The target was methylated-DNA--protein-cysteine methyltransferase, with this sequence: MPKDTFKNSNLSFSEHIYQLLLDVPKGKITTYSALAAAANSRAVRAVGSAMRKNPYPIIVPCHRVIKSNGQIGDYALGGKAIKAKLLQLEGIEVVDGQVQNLAAVLFDFSNR

The starting design was an 84-residue minibinder: PEIEYVGKFKFVLEREGGKSVSLVVFNEDGNKVLTASASTDKPFSYSLNEELFNKLTQKEKEDVFVGYYERPDPFRPFVVKQLQ

Co-folded model of the target and the binder:
Amino acid sequence: MPKDTFKNSNLSFSEHIYQLLLDVPKGKITTYSALAAAANSRAVRAVGSAMRKNPYPIIVPCHRVIKSNGQIGDYALGGKAIKAKLLQLEGIEVVDGQVQNLAAVLFDFSNR
Amino acid sequence: PEIEYVGKFKFVLEREGGKSVSLVVFNEDGNKVLTASASTDKPFSYSLNEELFNKLTQKEKEDVFVGYYERPDPFRPFVVKQLQ
């Protein structure tokens, strides 16, 4: 890891989360807890709040953030059904709100 | 402007080579359901008219949001720069 865990120390927590999320590509997903951990934080609920308040829909891909158990959770922009649709367009199989083959599609922040 | 229809919604995309981009999504009545804009002088801005959007059927919501989903690339450089 570089010595600087935050490239811009003036960024808010939410902005840091959005920066990290830009690294998660189409076809991959992450979790609220993994994002918090990537930001060197245990504030998982704050990550959820940042997702709900995302001012950059789609470009910052909050639809790719799901619960650790594989459930997709809610989505501010049209609800769970829209989130499932977006994930399916990206090649993520979702059945009844559950991501299939979760381990195969999880993004690994430790190798960035 | 680049004009495309997704379902009953009119998507109007305008851009000026690297300087500005705007997207407006109109319903059948000509009301704006979704807007997005960015320029070298103004930060990215996104607005969803929740009153109009929430009244839509599920299929119509998908048409609006999937249509937006397919058009974010012109905005991406502006957002990336903002988050540096």

The site centred on a target loop carrying Pro55, Tyr56, Pro57, Ile58 and Ile59. It extended to a second loop at Leu77 and Gly78, a helical stretch from Ile82 to Glu90, and another bearing Glu15, Tyr18 and Gln19. The binder laid its second helix across this surface, with further contacts from Phe44 in a loop, Tyr46 on its fifth strand and Phe53 on its first helix.

Nothing was measured in a lab; every structure and every outcome came from computation. Each round made one edit to the current lead, meaning the best design up to that point, and was judged against it.

Round 1 made the edit Phe44Val in a binder loop, and predicted binding was much weaker. The phenylalanine had rested against the target's Tyr56 and Ile59, whereas valine reached only Tyr56. A new contact between binder Tyr69 and target Lys26 did not compensate. Valine was probably too short to cover this part of the target loop, and the starting design remained the current lead.

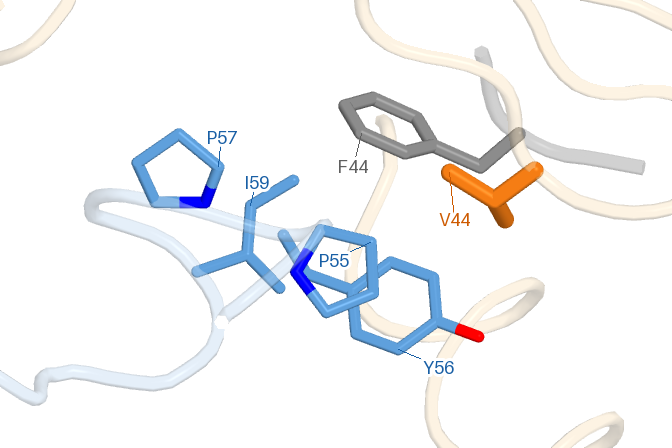
Phe44Val is shown with the old side chain in gray, the new one in orange, and target residues Pro55, Tyr56, Pro57 and Ile59 in blue. Dashes in these pictures mark polar contacts in a single prediction; some don't hold up in repeat predictions, and the text doesn't count them.

In round 2, Val66Trp on the second helix made the modelled interface deteriorate. Tryptophan touched the same target residues as valine, Lys85 and Leu89, and binder Glu62 gained a salt bridge to Lys85. However, binder Tyr69 lost its packing against target Leu89 and Glu90, and binder Phe53 came away from target Gly78. The bulky indole may have unsettled its neighbours, and the edit was dropped.

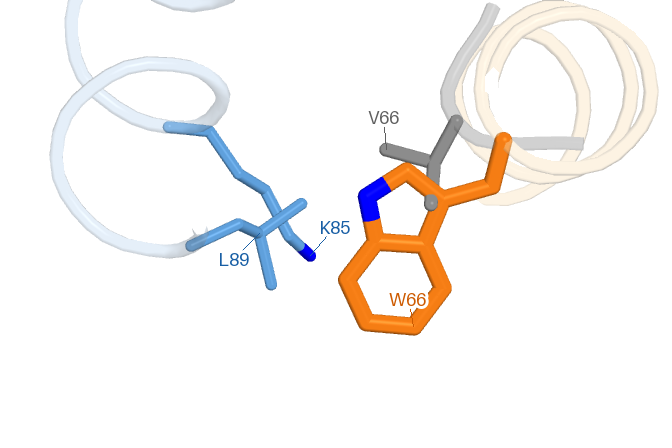
Val66Trp is shown beside target Lys85 and Leu89.

Round 3 tried Val79Leu, farther along that helix, and predicted binding was reduced. Both side chains lay against target Tyr56 and Ile59, but binder Pro72 no longer met Ile59. Leucine is as hydrophobic a partner as valine, so the likelier problem was its greater length and different branching in a space that valine already filled. Valine stayed.

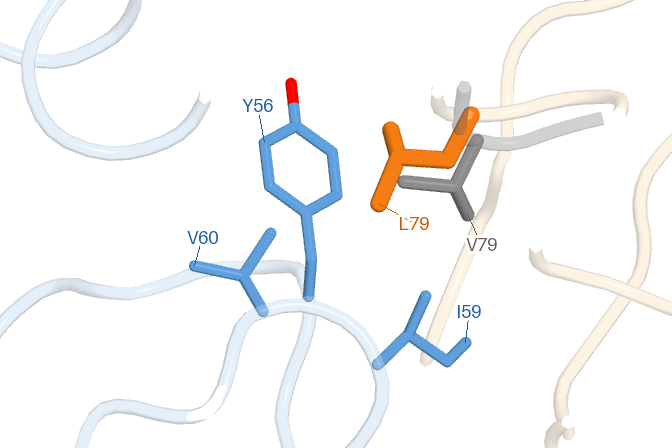
Val79Leu appears with target Tyr56, Ile59 and Val60.

Round 4 brought Phe44Met to the binder loop, and the modelled interface deteriorated sharply. Methionine kept the contacts with target Tyr56 and Ile59, and the only loss was between binder Val66 and target Lys85. The contacts alone did not explain so large a drop. Taken with the valine result, it suggested that the flat, rigid ring mattered as well as reach, and phenylalanine was retained.

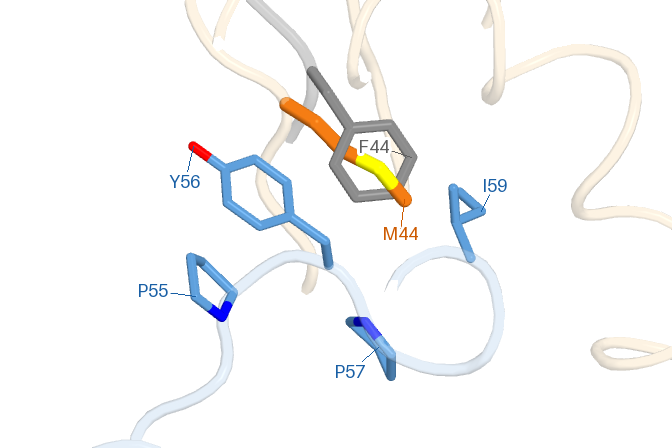
Phe44Met is drawn against target Pro55, Tyr56, Pro57 and Ile59.

With Glu62Arg on the second helix in round 5, predicted binding was weaker. Glutamate had only grazed target Ile82 and Lys85. Arginine settled onto Ile82, but binder Phe53, Val66 and Pro72 lost their respective contacts with target Gly78, Lys85 and Ile59. Putting a positive charge near the target's lysine may have nudged the helix away from its seat. The edit was not kept.

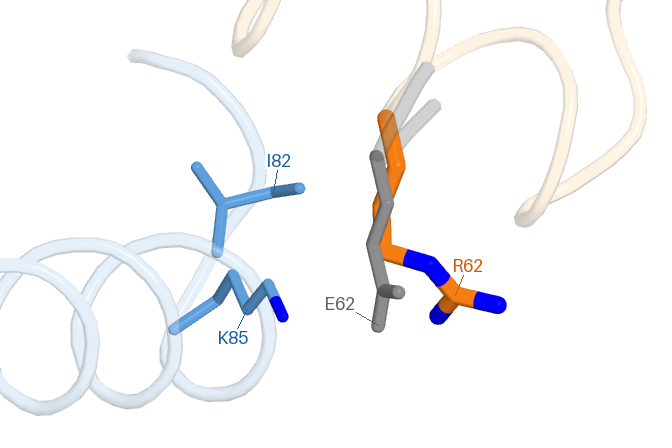
Glu62Arg is shown near target Ile82 and Lys85.

Round 6 introduced Tyr69Ile in the middle of the second helix, an edit expected to hurt binding. Tyrosine had packed against target Ile58, Leu86, Leu89 and Glu90 and made a hydrogen bond to Glu90. Isoleucine, shorter and without a hydroxyl, lost that bond and the Leu89 contact. Nearby, binder Tyr68 and Pro72 gave up packing on the central target loop. Binder Phe44 gained a contact with target Pro55, and binder Arg76 a hydrogen bond to the backbone of target Leu22, but the losses apparently weighed more. Tyrosine stayed.

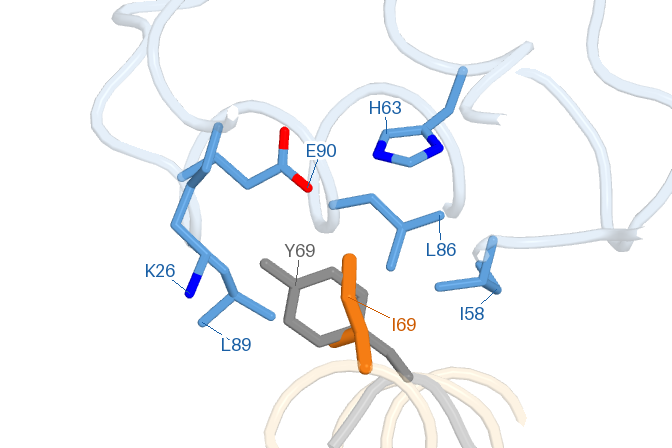
Tyr69Ile is shown among target Lys26, Ile58, His63, Leu86, Leu89 and Glu90.

Round 7 placed Gln84His at the binder's C-terminus, and predicted binding was essentially unchanged. Glutamine had brushed target Leu11 and Gln19, and histidine lay just as loosely by Gln19 and Leu22, while binder Leu83 picked up a contact with Leu22. Such a peripheral side chain probably contributed little in either form. The current lead stood.

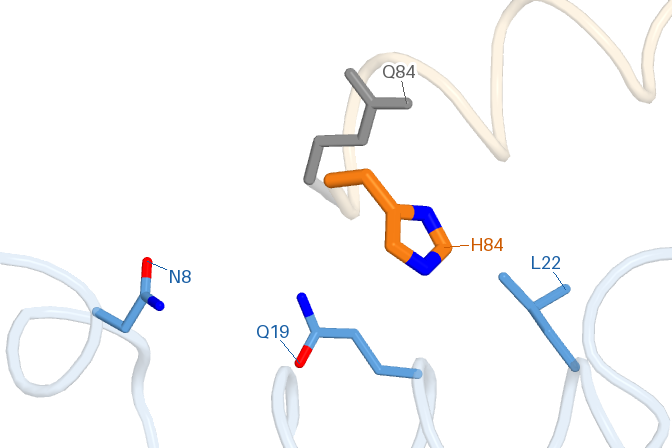
Gln84His appears beside target Asn8, Gln19 and Leu22.

In round 8, Tyr68Val on the second helix reduced predicted binding. Tyrosine had formed a hydrogen bond to the backbone of target Pro57 and leaned on Pro57 and Ile58. Valine managed only a glancing contact with Ile58, and binder Pro72 lost touch with target Ile59. The small nonpolar side chain seemed unable to span the gap to the loop, and it was discarded.

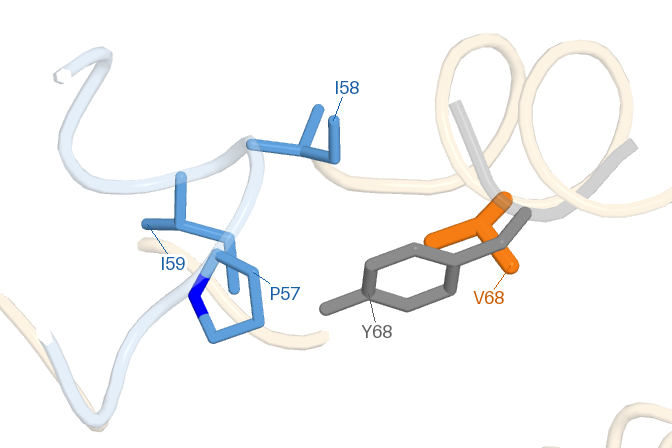
Tyr68Val is drawn with target Pro57, Ile58 and Ile59.

Round 9 tested Lys61Phe early in the second helix, and predicted binding was far weaker. Lysine had hardly reached target Ile82, while phenylalanine packed against Ile82 and Lys85, and binder Phe44 also gained target Pro55. In exchange, binder Phe65 lost target Leu77 and Ile82, and binder Phe53 lost target Gly78. The new ring appeared to displace more valuable packing than it supplied, so lysine remained.

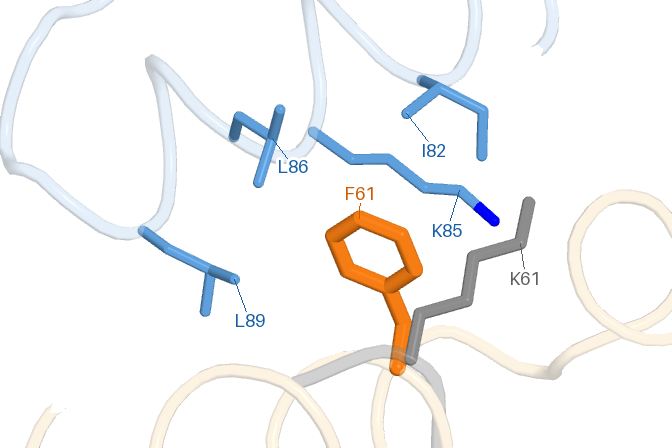
Lys61Phe is shown with target Ile82, Lys85, Leu86 and Leu89, with the old binder laid onto the new pose.

Round 10 made the edit Tyr46Phe on the fifth strand, and predicted binding was stronger. Both rings packed against target Pro57 and Leu77, so the contacts did not account for the difference. One plausible reading was that these nonpolar partners offered nothing to the tyrosine hydroxyl, and that removing it avoided the cost of partly burying a polar group. This variant became the current lead.

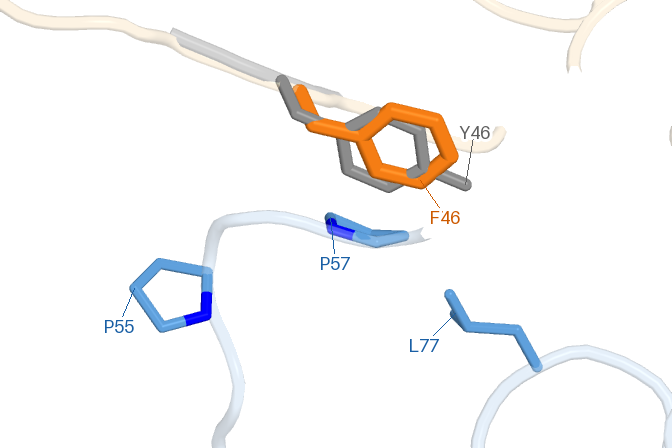
Tyr46Phe is shown beside target Pro55, Pro57 and Leu77.

In round 11, Leu83Lys at the end of the second helix made the modelled interface deteriorate greatly. Leucine had nestled against target Glu15, Tyr18 and Tyr56, with its backbone hydrogen-bonded to target Gln19. Lysine kept only a faint contact with Gln19, and the hydrogen bond from binder Gln82 to target Tyr56 also disappeared. A charged side chain was probably a poor match for this tyrosine-lined patch. Leucine was kept.

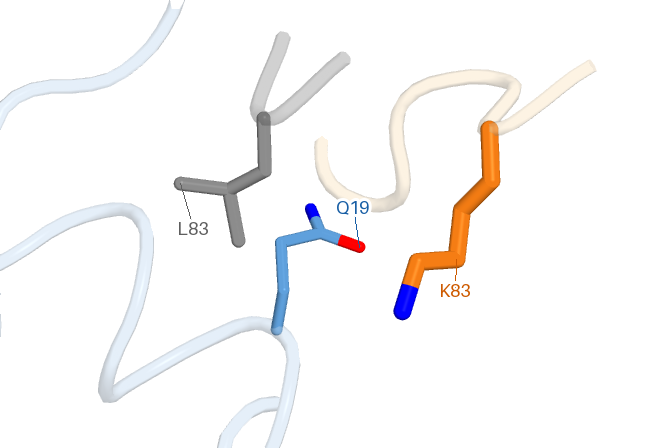
Leu83Lys appears near target Gln19, with the old binder superimposed on the new pose.

Round 12 tried Phe53Thr on the first helix, and predicted binding was greatly reduced. Phenylalanine had lain on target Gly78, but the threonine variant could not be placed reliably on the target, so its contacts were unknown. Glycine leaves the backbone open to a flat ring, a fit that a small polar residue presumably could not reproduce. The edit was dropped.

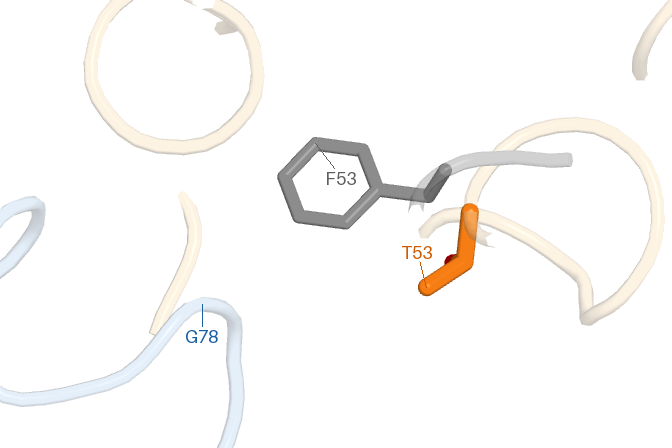
Phe53Thr is shown by target Gly78, with the variant laid onto the earlier design's pose.

Tyr68Arg, on the second helix in round 13, was expected to hurt binding. Arginine preserved the hydrogen bond to the backbone of target Pro57 but not the packing on Pro57 and Ile58. Binder Asp73 gained a contact with target Ile59, while binder Pro72 lost target Ile58. Since valine had also given up the ring's packing, the hydrogen bond alone seemed insufficient here. Tyrosine stayed.

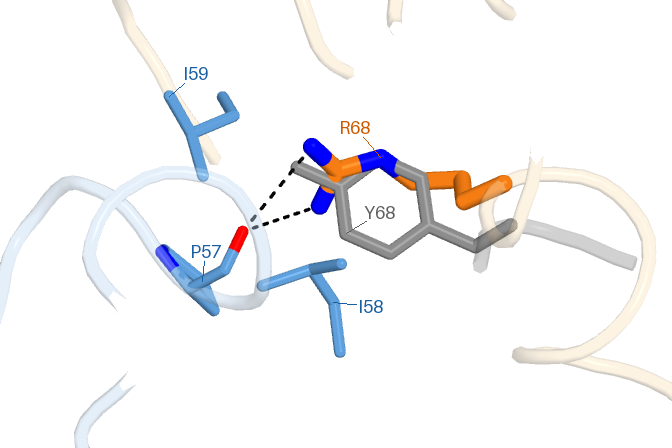
Tyr68Arg is drawn alongside target Pro57, Ile58 and Ile59.

Round 14 returned to the binder loop with Phe44Ile, and predicted binding was much weaker. In the current lead, phenylalanine covered target Pro55, Tyr56 and Ile59, whereas isoleucine met only Tyr56. Valine, methionine and isoleucine had now each cost a great deal, which pointed to a need for a broad aromatic face beyond simple hydrophobicity. The current lead was unaltered.

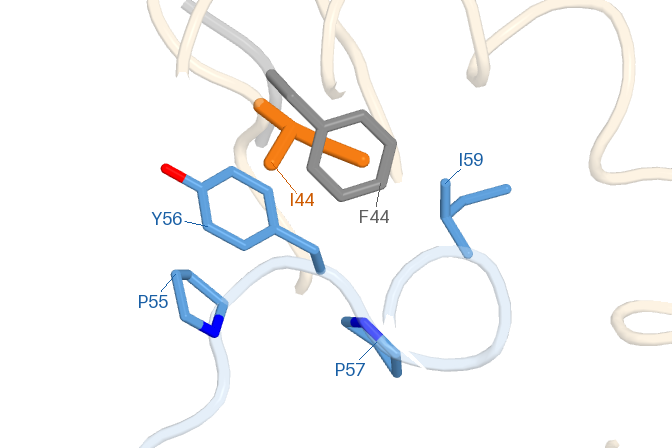
Phe44Ile appears with target Pro55, Tyr56, Pro57 and Ile59.

Round 15 introduced Phe65Arg on the second helix, and the modelled interface deteriorated severely. Like the phenylalanine in the current lead, arginine touched target Leu77 and Ile82, and it added a hydrogen bond to target Tyr75. Yet the binder shifted on the target, and its Glu62 and Val66 both lost target Lys85. Fitting a charge into this hydrophobic patch may have forced the movement. Phenylalanine was retained.

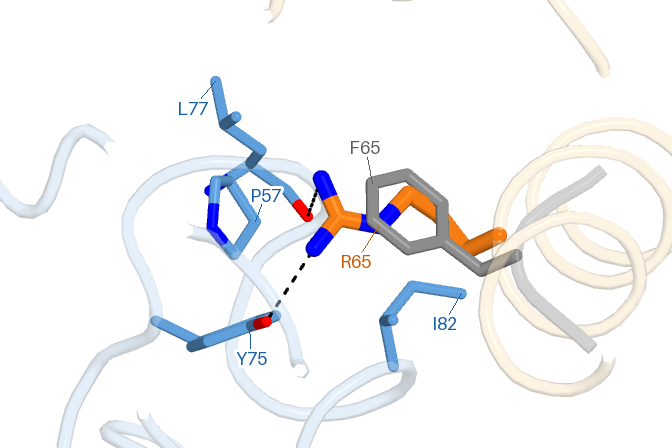
Phe65Arg is shown among target Pro57, Tyr75, Leu77 and Ile82.

In round 16, Arg76Lys on the second helix left predicted binding about the same. Arginine only skimmed target Ile59 in the current lead, and lysine packed against it more closely. Both offer a long aliphatic stem and a positive tip, which probably made them interchangeable here. The edit was not carried forward.

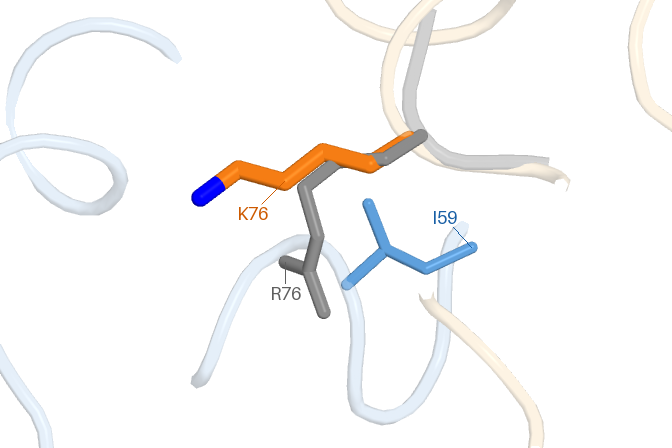
Arg76Lys is drawn next to target Ile59.

Round 17 tested Phe53Asn on the first helix, and predicted binding was far weaker. With the ring that had covered target Gly78 gone, no dependable arrangement of the complex emerged, just as with threonine. Both replacements were smaller and more polar, so the effects of size and polarity could not be separated. Phenylalanine remained.

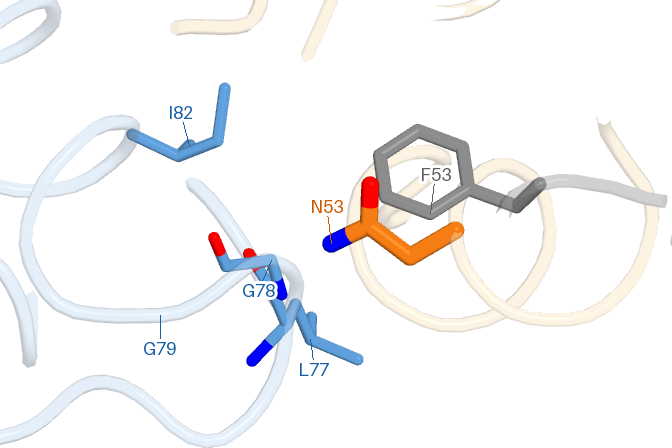
Phe53Asn is shown with target Leu77, Gly78, Gly79 and Ile82, with the variant superimposed on the earlier design's pose.

Round 18 brought Pro72Ala to the second helix, and the modelled interface improved. Proline had contacted target Ile58 in the current lead, while alanine met both Ile58 and Ile59. Proline lacks the backbone amide hydrogen that a regular helix uses, so alanine may have let the helix settle more evenly while staying small enough to fit against the loop. The variant became the current lead, with Tyr46Phe still in place.

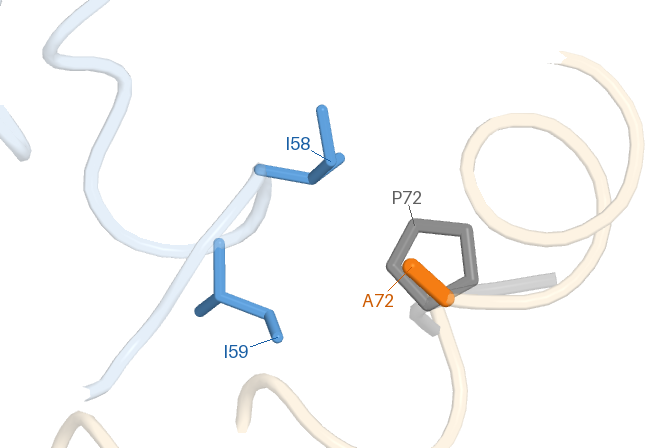
Pro72Ala appears beside target Ile58 and Ile59.

With Glu62Ala on the second helix in round 19, predicted binding was effectively unchanged. Glutamate had rested on target Lys85 in the current lead, whereas alanine only grazed target Ile82, and binder Arg76 gained a hydrogen bond to the backbone of target Leu22. The acid therefore seemed dispensable, and the earlier arginine penalty more likely came from added bulk or positive charge. Glutamate stayed.

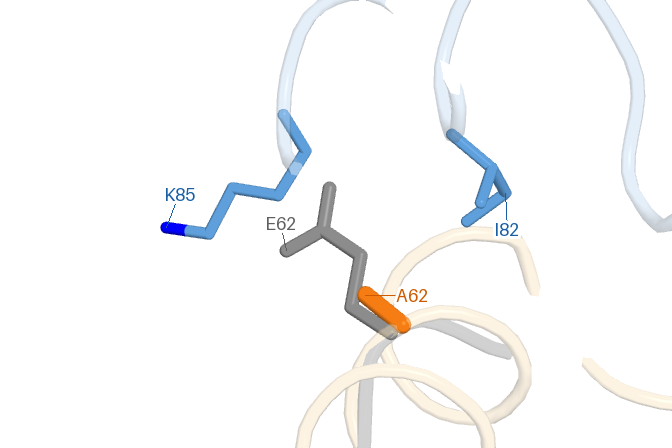
Glu62Ala is shown near target Ile82 and Lys85.

The best design overall carried Tyr46Phe and Pro72Ala: PEIEYVGKFKFVLEREGGKSVSLVVFNEDGNKVLTASASTDKPFSFSLNEELFNKLTQKEKEDVFVGYYERADPFRPFVVKQLQ

Its predicted binding was much stronger than that of the starting design, and its interface was modelled with confidence.

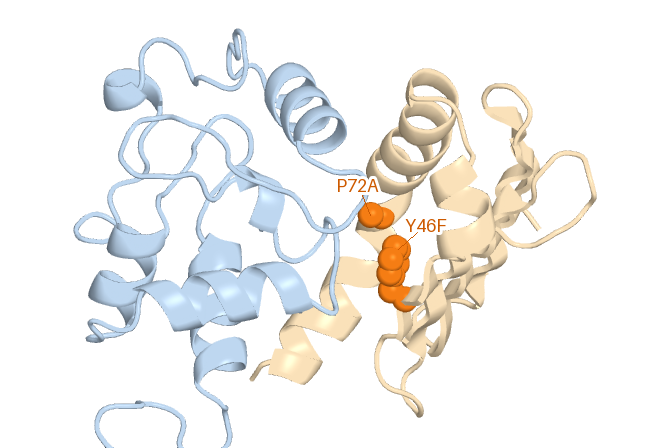
The whole final complex is shown with the target in pale blue, the binder in pale orange, and the side chains changed by Tyr46Phe and Pro72Ala as orange spheres.

Against this target, the predictions favored aromatic rings over the two target loops. Binder Phe44 covered target Pro55, Tyr56 and Ile59, binder Phe53 lay on target Gly78, and binder Phe65 met target Leu77 and Ile82. Every replacement tried at these positions carried a large predicted cost, as did lysine in place of binder Leu83 beside target Tyr18 and Tyr56. Tyrosine was favored at binder positions 68 and 69, where it combined packing with hydrogen bonds to the target's Pro57 backbone and Glu90 respectively. At binder position 46, whose partners were nonpolar, phenylalanine was preferred.

Elsewhere on the binder's second helix, the predictions favored compact side chains: alanine over proline at 72, and valine over the larger residues tried at 66 and 79. They tolerated alanine at 62, lysine at 76 and histidine at the terminal position 84. They argued against trading interface rings for aliphatic or small polar residues, against positive charge at binder positions 62, 65, 68 and 83, and against a bulky ring at 61, where new contacts came at the expense of existing packing.